User: The target is a DUF1488 domain-containing protein from Burkholderiaceae: MNIHYSNDAPRFDGANLQLHFVAEVDGEALDCAITAEALEDHFGAQSALEGPLREAFARGQSRIHAVCTRAIEQGGGAVVLHSGRFRAPNVPDVPDLPDALH

The starting design is a 90-residue minibinder: SSVYLLLDSKGNAAIVIEDDDGTFYIQTAKGHLYKSKSARRVLEENEPNAAEITVDDLNISEEARKAIKKALKKYGGGKTKTVTVYRVPQ

Computed backbone of the complex, before any changes:
């Protein structure tokens, strides 16, 4: 699976508060997006207005693409990246209870 | 609950909802809410620029106007014609 991203500026979707970008997967274009919430939570967006969202997207572009690639590989299609996609790797939950038994 | 509007010089708008507990949300045009880490700060930073404005007088898209009217109907506490607008400086 070969996934490529363009350098074009993302498209602002004010109705859904998302920035849309194209992932080219094996020559086919997929319309992907990242939410304003994710940009605020993980990429320093200063507000939910277009300018601040674009600035946050630019700061985080490499990580956004990497996470998008993983999501496409797992789900097989276009994706909207919500804030949960960018949280730290799963802590083995609350494994301390089992560890405390040791 | 209360409704506020962030408005930039290009006519972009973000709808802010404050619930009765003082939690701030951003609302999409489709009516979904998410808790916003930035909304309270942005309102506070722009308080000197706040004004009560008639929704029909706003220089915004008709799609944005419809979304604001729906938010006011649902969250505005009886206020349906005006909204407190916080102009974000450019």
């Amino acid at each position: 699976m070969n996934i490529h991203y363009s350098n074009d500026a993302p498209r602002f979707d004010g109705a859904n508060l998302q920035l849309h970008f194209v992932a080219e997967v094996d020559g086919e274009a997929l319309d992907c997006a990242i939410t304003a919430e994710a940009l605020e939570d993980h990429f320093g967006a200063q507000s939910a207005l277009e300018g601040p969202l674009r600035e946050a997207f630019a700061r985080g572009q490499s990580r956004i693409h990497a996470v998008c690639t993983r999501a496409i590989e797992q789900g097989g299609g276009a994706v909207v990246l919500h804030s949960g996609r960018f949280r730290a790797p799963n802590v083995p939950d609350v494994p301390d209870l089992p560890d405390a038994l040791h | 609950s209360s409704v506020y509007l962030l408005l930039d010089s290009k006519g972009n708008a973000a709808i802010v909802i404050e619930d009765d507990d003082g939690t701030f949300y951003i609302q999409t045009a489709k009516g979904h809410l998410y808790k916003s880490k930035s909304a309270r700060r942005v309102l506070e930073e722009n308080e000197p620029n706040a004004a009560e404005i008639t929704v029909d007088d706003l220089n915004i898209s008709e799609e944005a106007r419809k979304a604001i009217k729906k938010a006011l109907k649902k969250y505005g506490g009886g206020k349906t014609k005006t909204v407190t607008v916080y102009r974000v400086p450019q």

Where does it sit?

Advisor: Binder strands and loops cover the target's Ala15, Asn16, Leu17, Ala48 and Leu49. Binder residues 34 to 38 face an acidic target helix bearing Glu37, Glu40 and Asp41. All structures here, and all verdicts on whether binding rises, falls or holds, are computed rather than measured.

User: The first step changes the binder's leucine 6 to lysine and lysine 30 to leucine. Strand residue Leu6 grazes target Leu49, and loop residue Lys30 rests on target Asn16. Is this a stronger or weaker candidate?

Advisor: Much weaker, the predictions say, with no reliable pose. A charge beside greasy Leu49 and a hydrocarbon beside polar Asn16 are both plausible mismatches. The starting design remains the running best, and each step builds on whichever design holds that place.

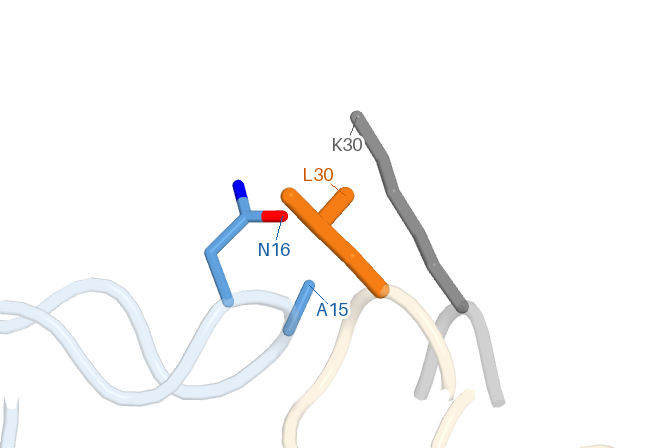
Lysine 30 to leucine, overlaid on the earlier pose near Ala15 and Asn16, with the old side chain gray, the new orange and target residues blue. These views use one predicted model apiece and draw its polar contacts as dashes; the discussion ignores those that don't recur across predictions.

User: How do isoleucine 26 to leucine and threonine 28 to asparagine affect binding? Sharing a strand, Ile26 touches target Ala48, and Thr28 target Asn16 and Leu17.

Advisor: They sharply erode predicted binding, leaving the pose uncertain. Both remove beta-branched side chains, which generally suit strands.

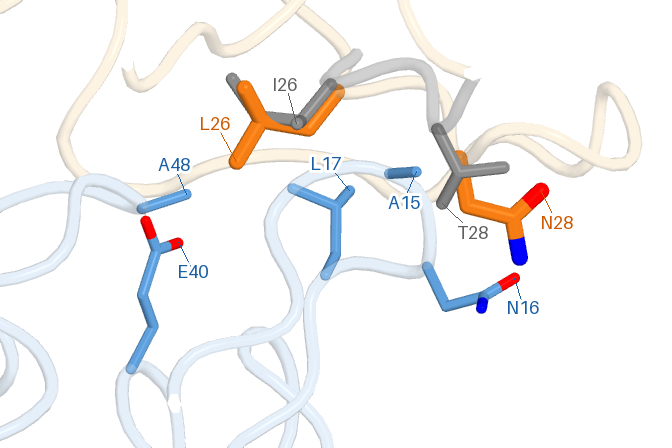
Isoleucine 26 to leucine and threonine 28 to asparagine, near target Asn16, Leu17 and Ala48.

User: Take glutamine 27 to methionine and alanine 29 to asparagine. Strand residue Gln27 skims target Leu17; loop residue Ala29 lies against target Ala15, their backbones hydrogen-bonded. Is this a gain?

Advisor: No, a large predicted loss, without a dependable pose. Polar asparagine may suit Ala15 poorly, though either change could be responsible.

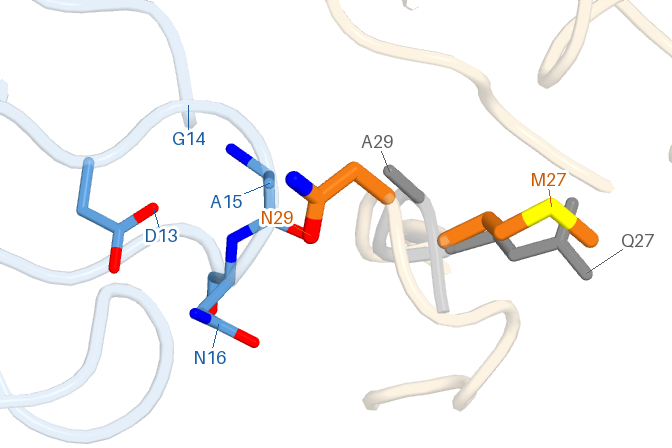
Glutamine 27 to methionine and alanine 29 to asparagine, overlaid on the earlier pose near target Ala15 and Asn16.

User: Loop residue Lys37 forms a salt bridge with target Asp41, and helix residue Val42 brushes target Gln46 and Ser47. What is the effect of lysine 37 to asparagine with valine 42 to histidine?

Advisor: Strongly negative, as modelled, and no pose is trustworthy. Asparagine cannot form that salt bridge, which may contribute.

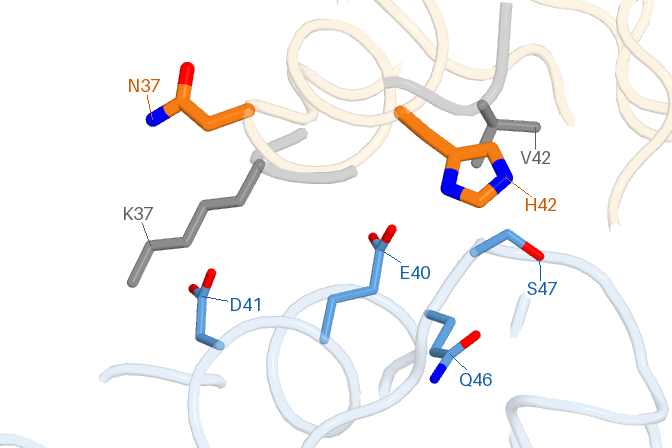
Lysine 37 to asparagine and valine 42 to histidine, near target Asp41, Gln46 and Ser47.

User: Strand residue Tyr34 lies across target Ala36, Glu37 and Glu40, hydrogen-bonding to Glu40. Does tyrosine 34 to histidine improve on the running best, together with lysine 37 to arginine opposite target Asp41?

Advisor: No, predicted binding declines steeply, and the placement is unclear. Arginine keeps the charge, so losing tyrosine's reach and hydroxyl is a tempting but unproven explanation.

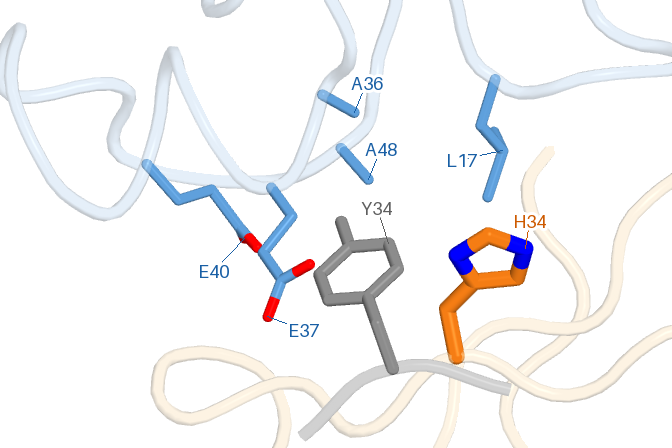
Tyrosine 34 to histidine, near target Ala36, Glu37 and Glu40.

User: Now aspartate 8 to serine, serine 36 to glycine and arginine 41 to valine. Strand residue Asp8 grazes target Leu49. Loop residue Ser36 hydrogen-bonds to target Glu40, and helix residue Arg41 to target Gln46, including its backbone. Stronger or weaker?

Advisor: Far weaker, it seems, with no credible modelled pose. Glycine and valine lack side-chain hydrogen-bond donors, a likely cost here.

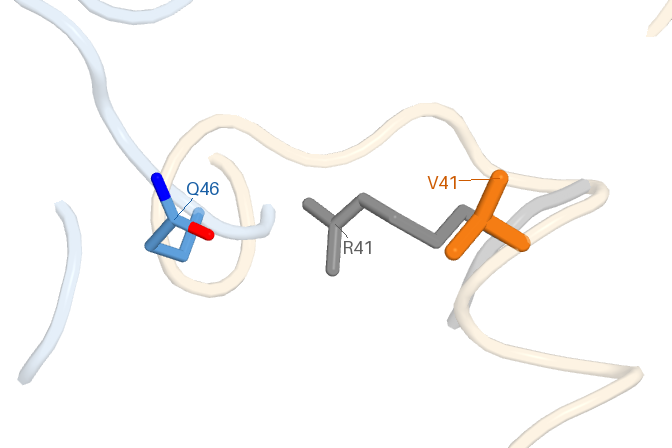
Arginine 41 to valine, overlaid on the earlier pose near target Gln46.

User: What do leucine 6 to tyrosine, at the edge of target Leu49, and tyrosine 34 to histidine, on the acidic helix, do together?

Advisor: They greatly erode predicted binding, and no pose is convincing. Histidine 34 recurring in a poor variant strengthens the suspicion without isolating it.

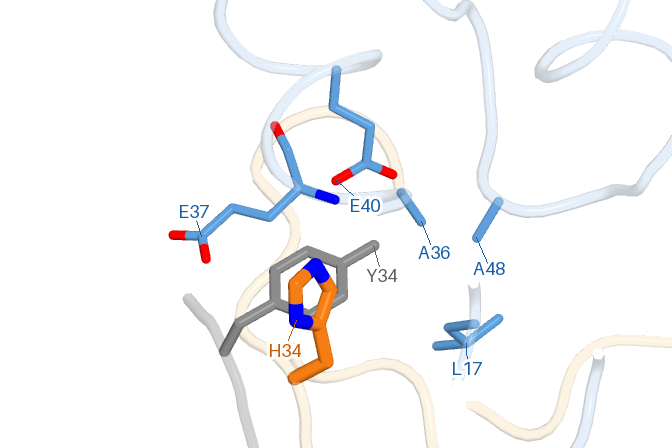
Tyrosine 34 to histidine, near target Ala36, Glu37 and Glu40.

User: Do alanine 29 to leucine and lysine 35 to proline gain binding? Ala29 adjoins target Ala15, and strand residue Lys35 only skims target Glu37.

Advisor: Yes, a large predicted gain, making this the running best. Leu29 keeps the backbone bond and packing with Ala15, Pro35 still skims Glu37, and binder Lys37 now packs against target Asp41. Leucine may offer more nonpolar surface and proline may stiffen the chain, but the similar contacts explain little.

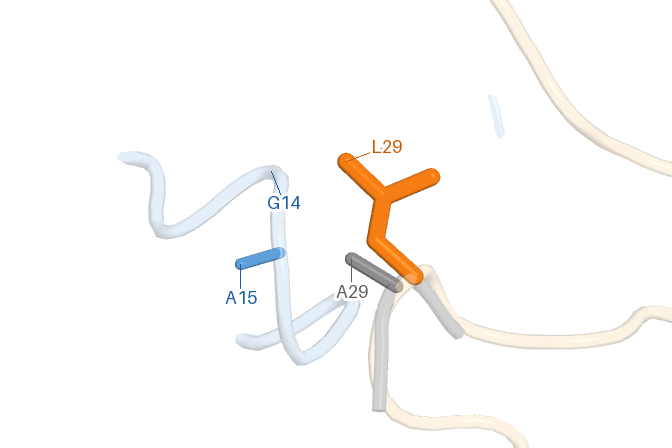
Alanine 29 to leucine, near target Gly14 and Ala15.

User: What is the effect of isoleucine 26 to leucine, against target Ala48, with threonine 54 to serine, on a strand without lasting target contact?

Advisor: Strongly negative in the prediction. Leu26 still touches Ala48 and Ser54 stays clear, but binder Tyr34 loses its packing on target Glu40, and binder Ser38 its backbone bond to that glutamate. Leucine's different shape may disturb these neighbors.

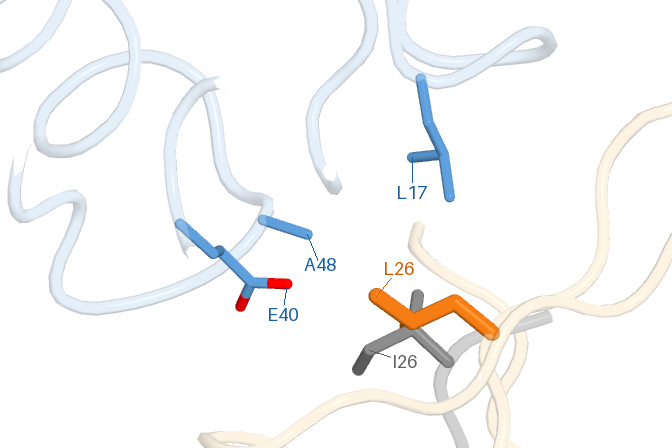
Isoleucine 26 to leucine, near target Leu17, Glu40 and Ala48.

User: Does binding improve with alanine 13 to glutamate, tyrosine 34 to leucine and serine 36 to arginine? Strand residue Ala13 brushes target Leu49; the others hydrogen-bond to target Glu40.

Advisor: No, it is predicted to fall far, with the pose unresolved. Both hydroxyls serving Glu40 disappear, and arginine may be too long to substitute.

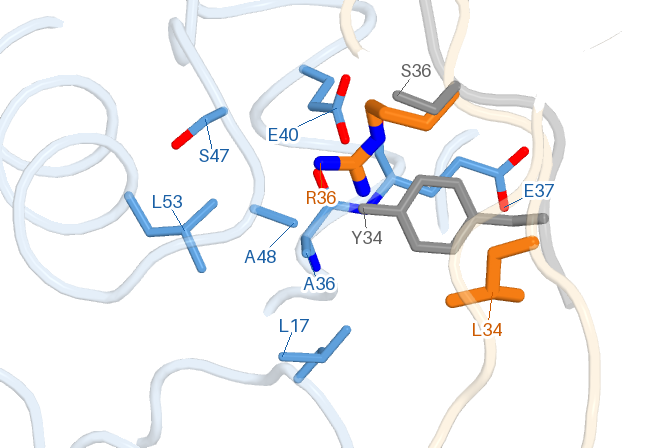
Tyrosine 34 to leucine and serine 36 to arginine, overlaid on the earlier pose near target Glu37 and Glu40.

User: Next come asparagine 12 to alanine and lysine 81 to aspartate. Strand residue Asn12 lightly touches target Phe12, Leu49 and Glu50; loop residue Lys81 has no regular partner. Stronger or weaker?

Advisor: Stronger, by prediction, and both carry forward. Ala12 grazes Leu49 and Glu50, while Asp81 stays clear. Binder Leu6 now packs on Leu49, binder Thr28 hydrogen-bonds to target Ala15's backbone, and binder Leu29 forms a backbone bond with target Gly14. The smaller residue 12 may allow closer seating.

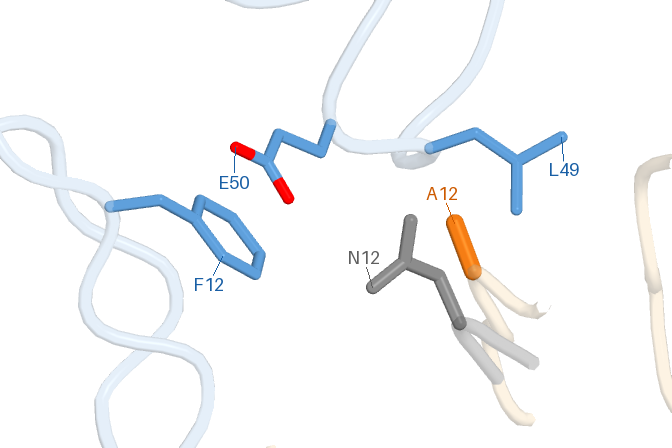
Asparagine 12 to alanine, near target Phe12, Leu49 and Glu50.

User: How do alanine 14 to glycine, valine 42 to leucine and glutamate 63 to glutamine change binding? Strand residue Ala14 nestles against target Ala48 and Leu49. From helices, Val42 skims target Gln46 and Ser47, and Glu63 target Ala15.

Advisor: They erode it badly, as computed. Gly14 loses contact, and the contacts just gained by binder Leu6, Thr28 and Leu29 vanish. Leu42 packs on Ser47 and Leu49, binder Ser38 reaches Ser47, and Gln63 still skims Ala15. The added packing apparently cannot compensate; Ala14's methyl may matter for seating.

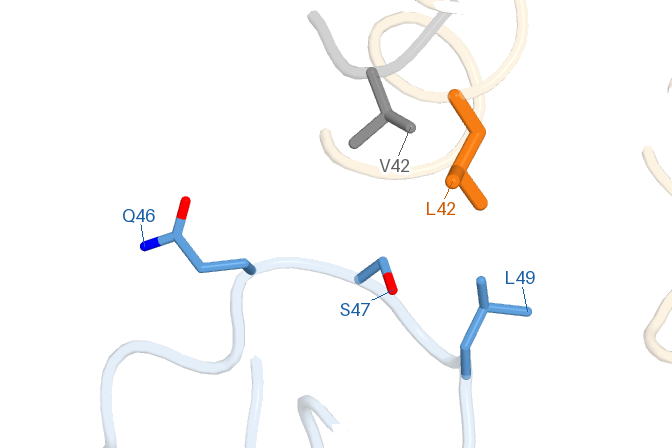
Valine 42 to leucine, near target Gln46, Ser47 and Leu49.

User: Consider alanine 13 to glutamate, lysine 30 to valine and tyrosine 34 to tryptophan. Ala13 borders target Leu49, and Tyr34 covers the acidic helix. Lys30 touches target Ala15 and Asn16, with a backbone bond to Ala15. A gain?

Advisor: No, a heavy predicted loss, with no settled pose. Tryptophan is bulkier and lacks the hydroxyl, though valine by Asn16 or charge by Leu49 could also hurt.

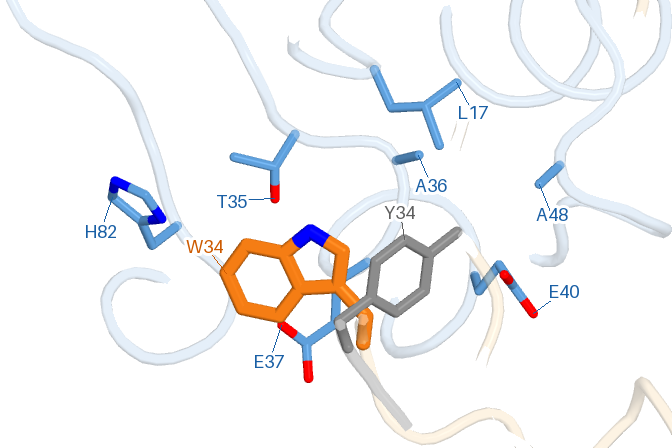
Tyrosine 34 to tryptophan, overlaid on the earlier pose near target Ala36, Glu37 and Glu40.

User: What is the effect of histidine 32 to aspartate, serine 38 to threonine and leucine 43 to isoleucine? Loop residue Ser38 hydrogen-bonds to target Glu40 through backbone and side chain. Strand residue His32 and helix residue Leu43 make no sustained target contact.

Advisor: Positive, as predicted, giving a new running best. Thr38 keeps those bonds and packs on Glu40 and target Gln46. Binder Lys37 gains a backbone bond to Glu40, while binder Leu29 loses its bond to target Ala15. Asp32 and Ile43 stay clear, so threonine's extra methyl is a plausible contributor.

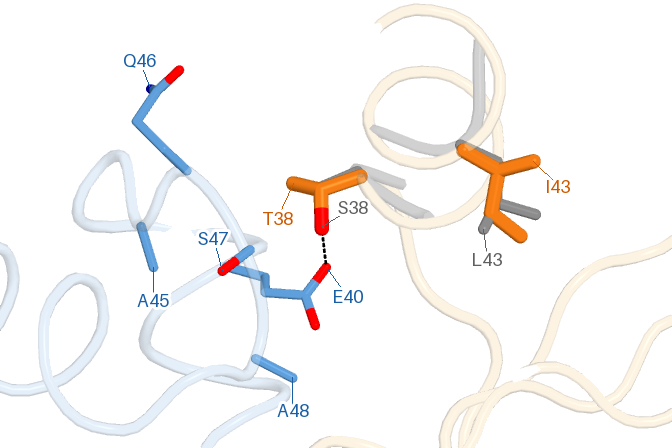
Serine 38 to threonine and leucine 43 to isoleucine, near target Glu40 and Gln46.

User: Does binding improve with isoleucine 26 to leucine, at target Ala48, and threonine 38 to serine, at target Glu40 and Gln46?

Advisor: No, the prediction drops sharply. Leu26 still meets Ala48, but Ser38 keeps only its side-chain bond to Glu40, and binder Lys37 loses its backbone bond there. Both changes may loosen this loop; every variant with Leu26 fares poorly.

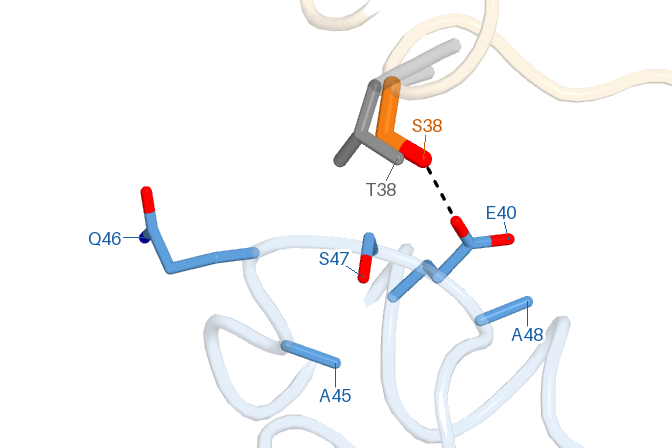
Threonine 38 to serine, near target Glu40 and Gln46.

User: Take leucine 29 to glutamine, lysine 30 to glutamate and glutamate 63 to aspartate. Leu29 and Lys30 pack and pair backbones with target Gly14 and Ala15, Lys30 hydrogen-bonds to target Asn16, and Glu63 grazes Ala15. Stronger or weaker?

Advisor: Much weaker, by prediction, and the pose is doubtful. Position 29 turns polar, and reversing the charge at 30 probably suits this acidic target poorly.

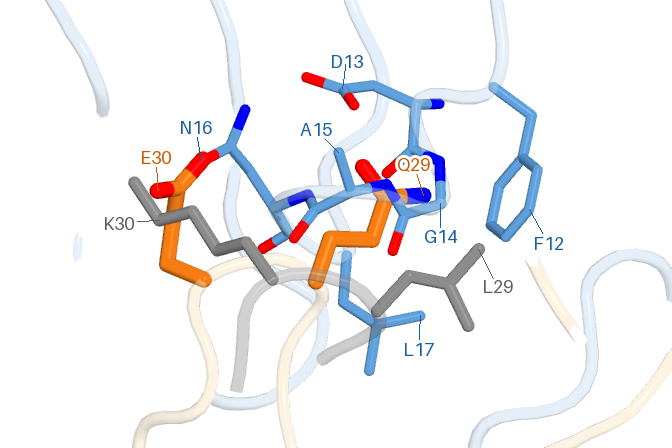
Leucine 29 to glutamine and lysine 30 to glutamate, overlaid on the earlier pose near target Gly14, Ala15 and Asn16.

User: What do leucine 29 to phenylalanine, serine 36 to arginine and lysine 37 to arginine do? Leu29 covers target Gly14 and Ala15; Ser36 and Lys37 bond to target Glu40, with Lys37 also against target Asp41.

Advisor: They severely erode predicted binding, leaving no reliable pose. All are larger, so crowding may outweigh any attraction to the acids.

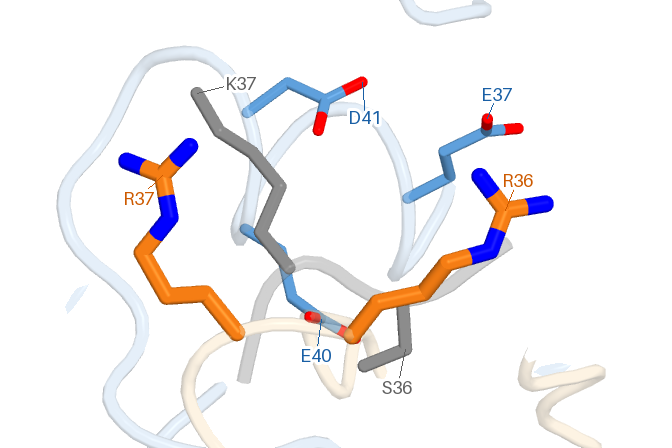
Serine 36 to arginine and lysine 37 to arginine, overlaid on the earlier pose near target Glu37, Glu40 and Asp41.

User: Are alanine 12 to serine and lysine 37 to aspartate a gain? Ala12 brushes target Leu49 and Glu50, while Lys37 engages target Glu40 and Asp41.

Advisor: No, a large predicted loss, and the pose shifts. Ser12 packs on target Phe12 and Leu49 and bonds to Glu50's backbone. However, Asp37 loses contact, binder Thr38 loses its bonds to Glu40, and binder Arg41 its bond to target Gln46's backbone. Repulsion between Asp37 and the acidic helix is a likely cause.

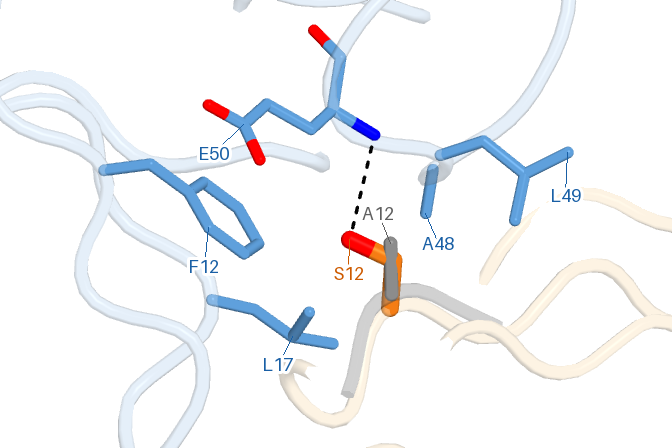
Alanine 12 to serine, with the old binder overlaid on the new pose near target Phe12, Leu49 and Glu50.

User: Which design is best overall?

Advisor: The one carrying Ala12, Leu29, Asp32, Pro35, Thr38, Ile43 and Asp81. It is predicted to bind far better than the start, with a confidently modelled interface.

Its sequence is: SSVYLLLDSKGAAAIVIEDDDGTFYIQTLKGDLYPSKTARRVIEENEPNAAEITVDDLNISEEARKAIKKALKKYGGGKTDTVTVYRVPQ

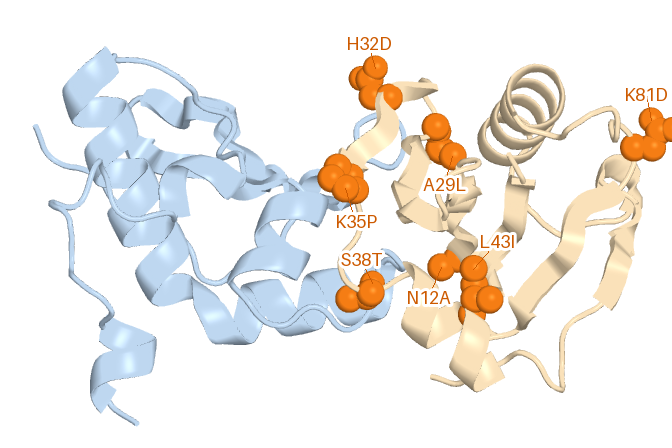
The final complex, with the target pale blue, the binder pale orange and side chains differing from the start as orange spheres.

User: What does this target want from a binder?

Advisor: The predictions favor hydroxyls around target Glu40, from binder Tyr34, Ser36 and Thr38, with Lys37 beside target Asp41 and Arg41 bonding to target Gln46. Target Ala48 and Leu49 suit nonpolar partners: binder Leu6, Ala14, Ile26 and Val88. Along target Gly14 to Leu17, binder Thr28, Leu29 and Lys30 supply packing and hydrogen bonds, largely to the backbone.

They disfavor replacing binder Tyr34 or Lys37, leucine at 26, glycine at 14, arginine at 36, polar or aromatic residues at 29, and acids at 13 or 30. Because every change comes with others, these preferences remain inferences.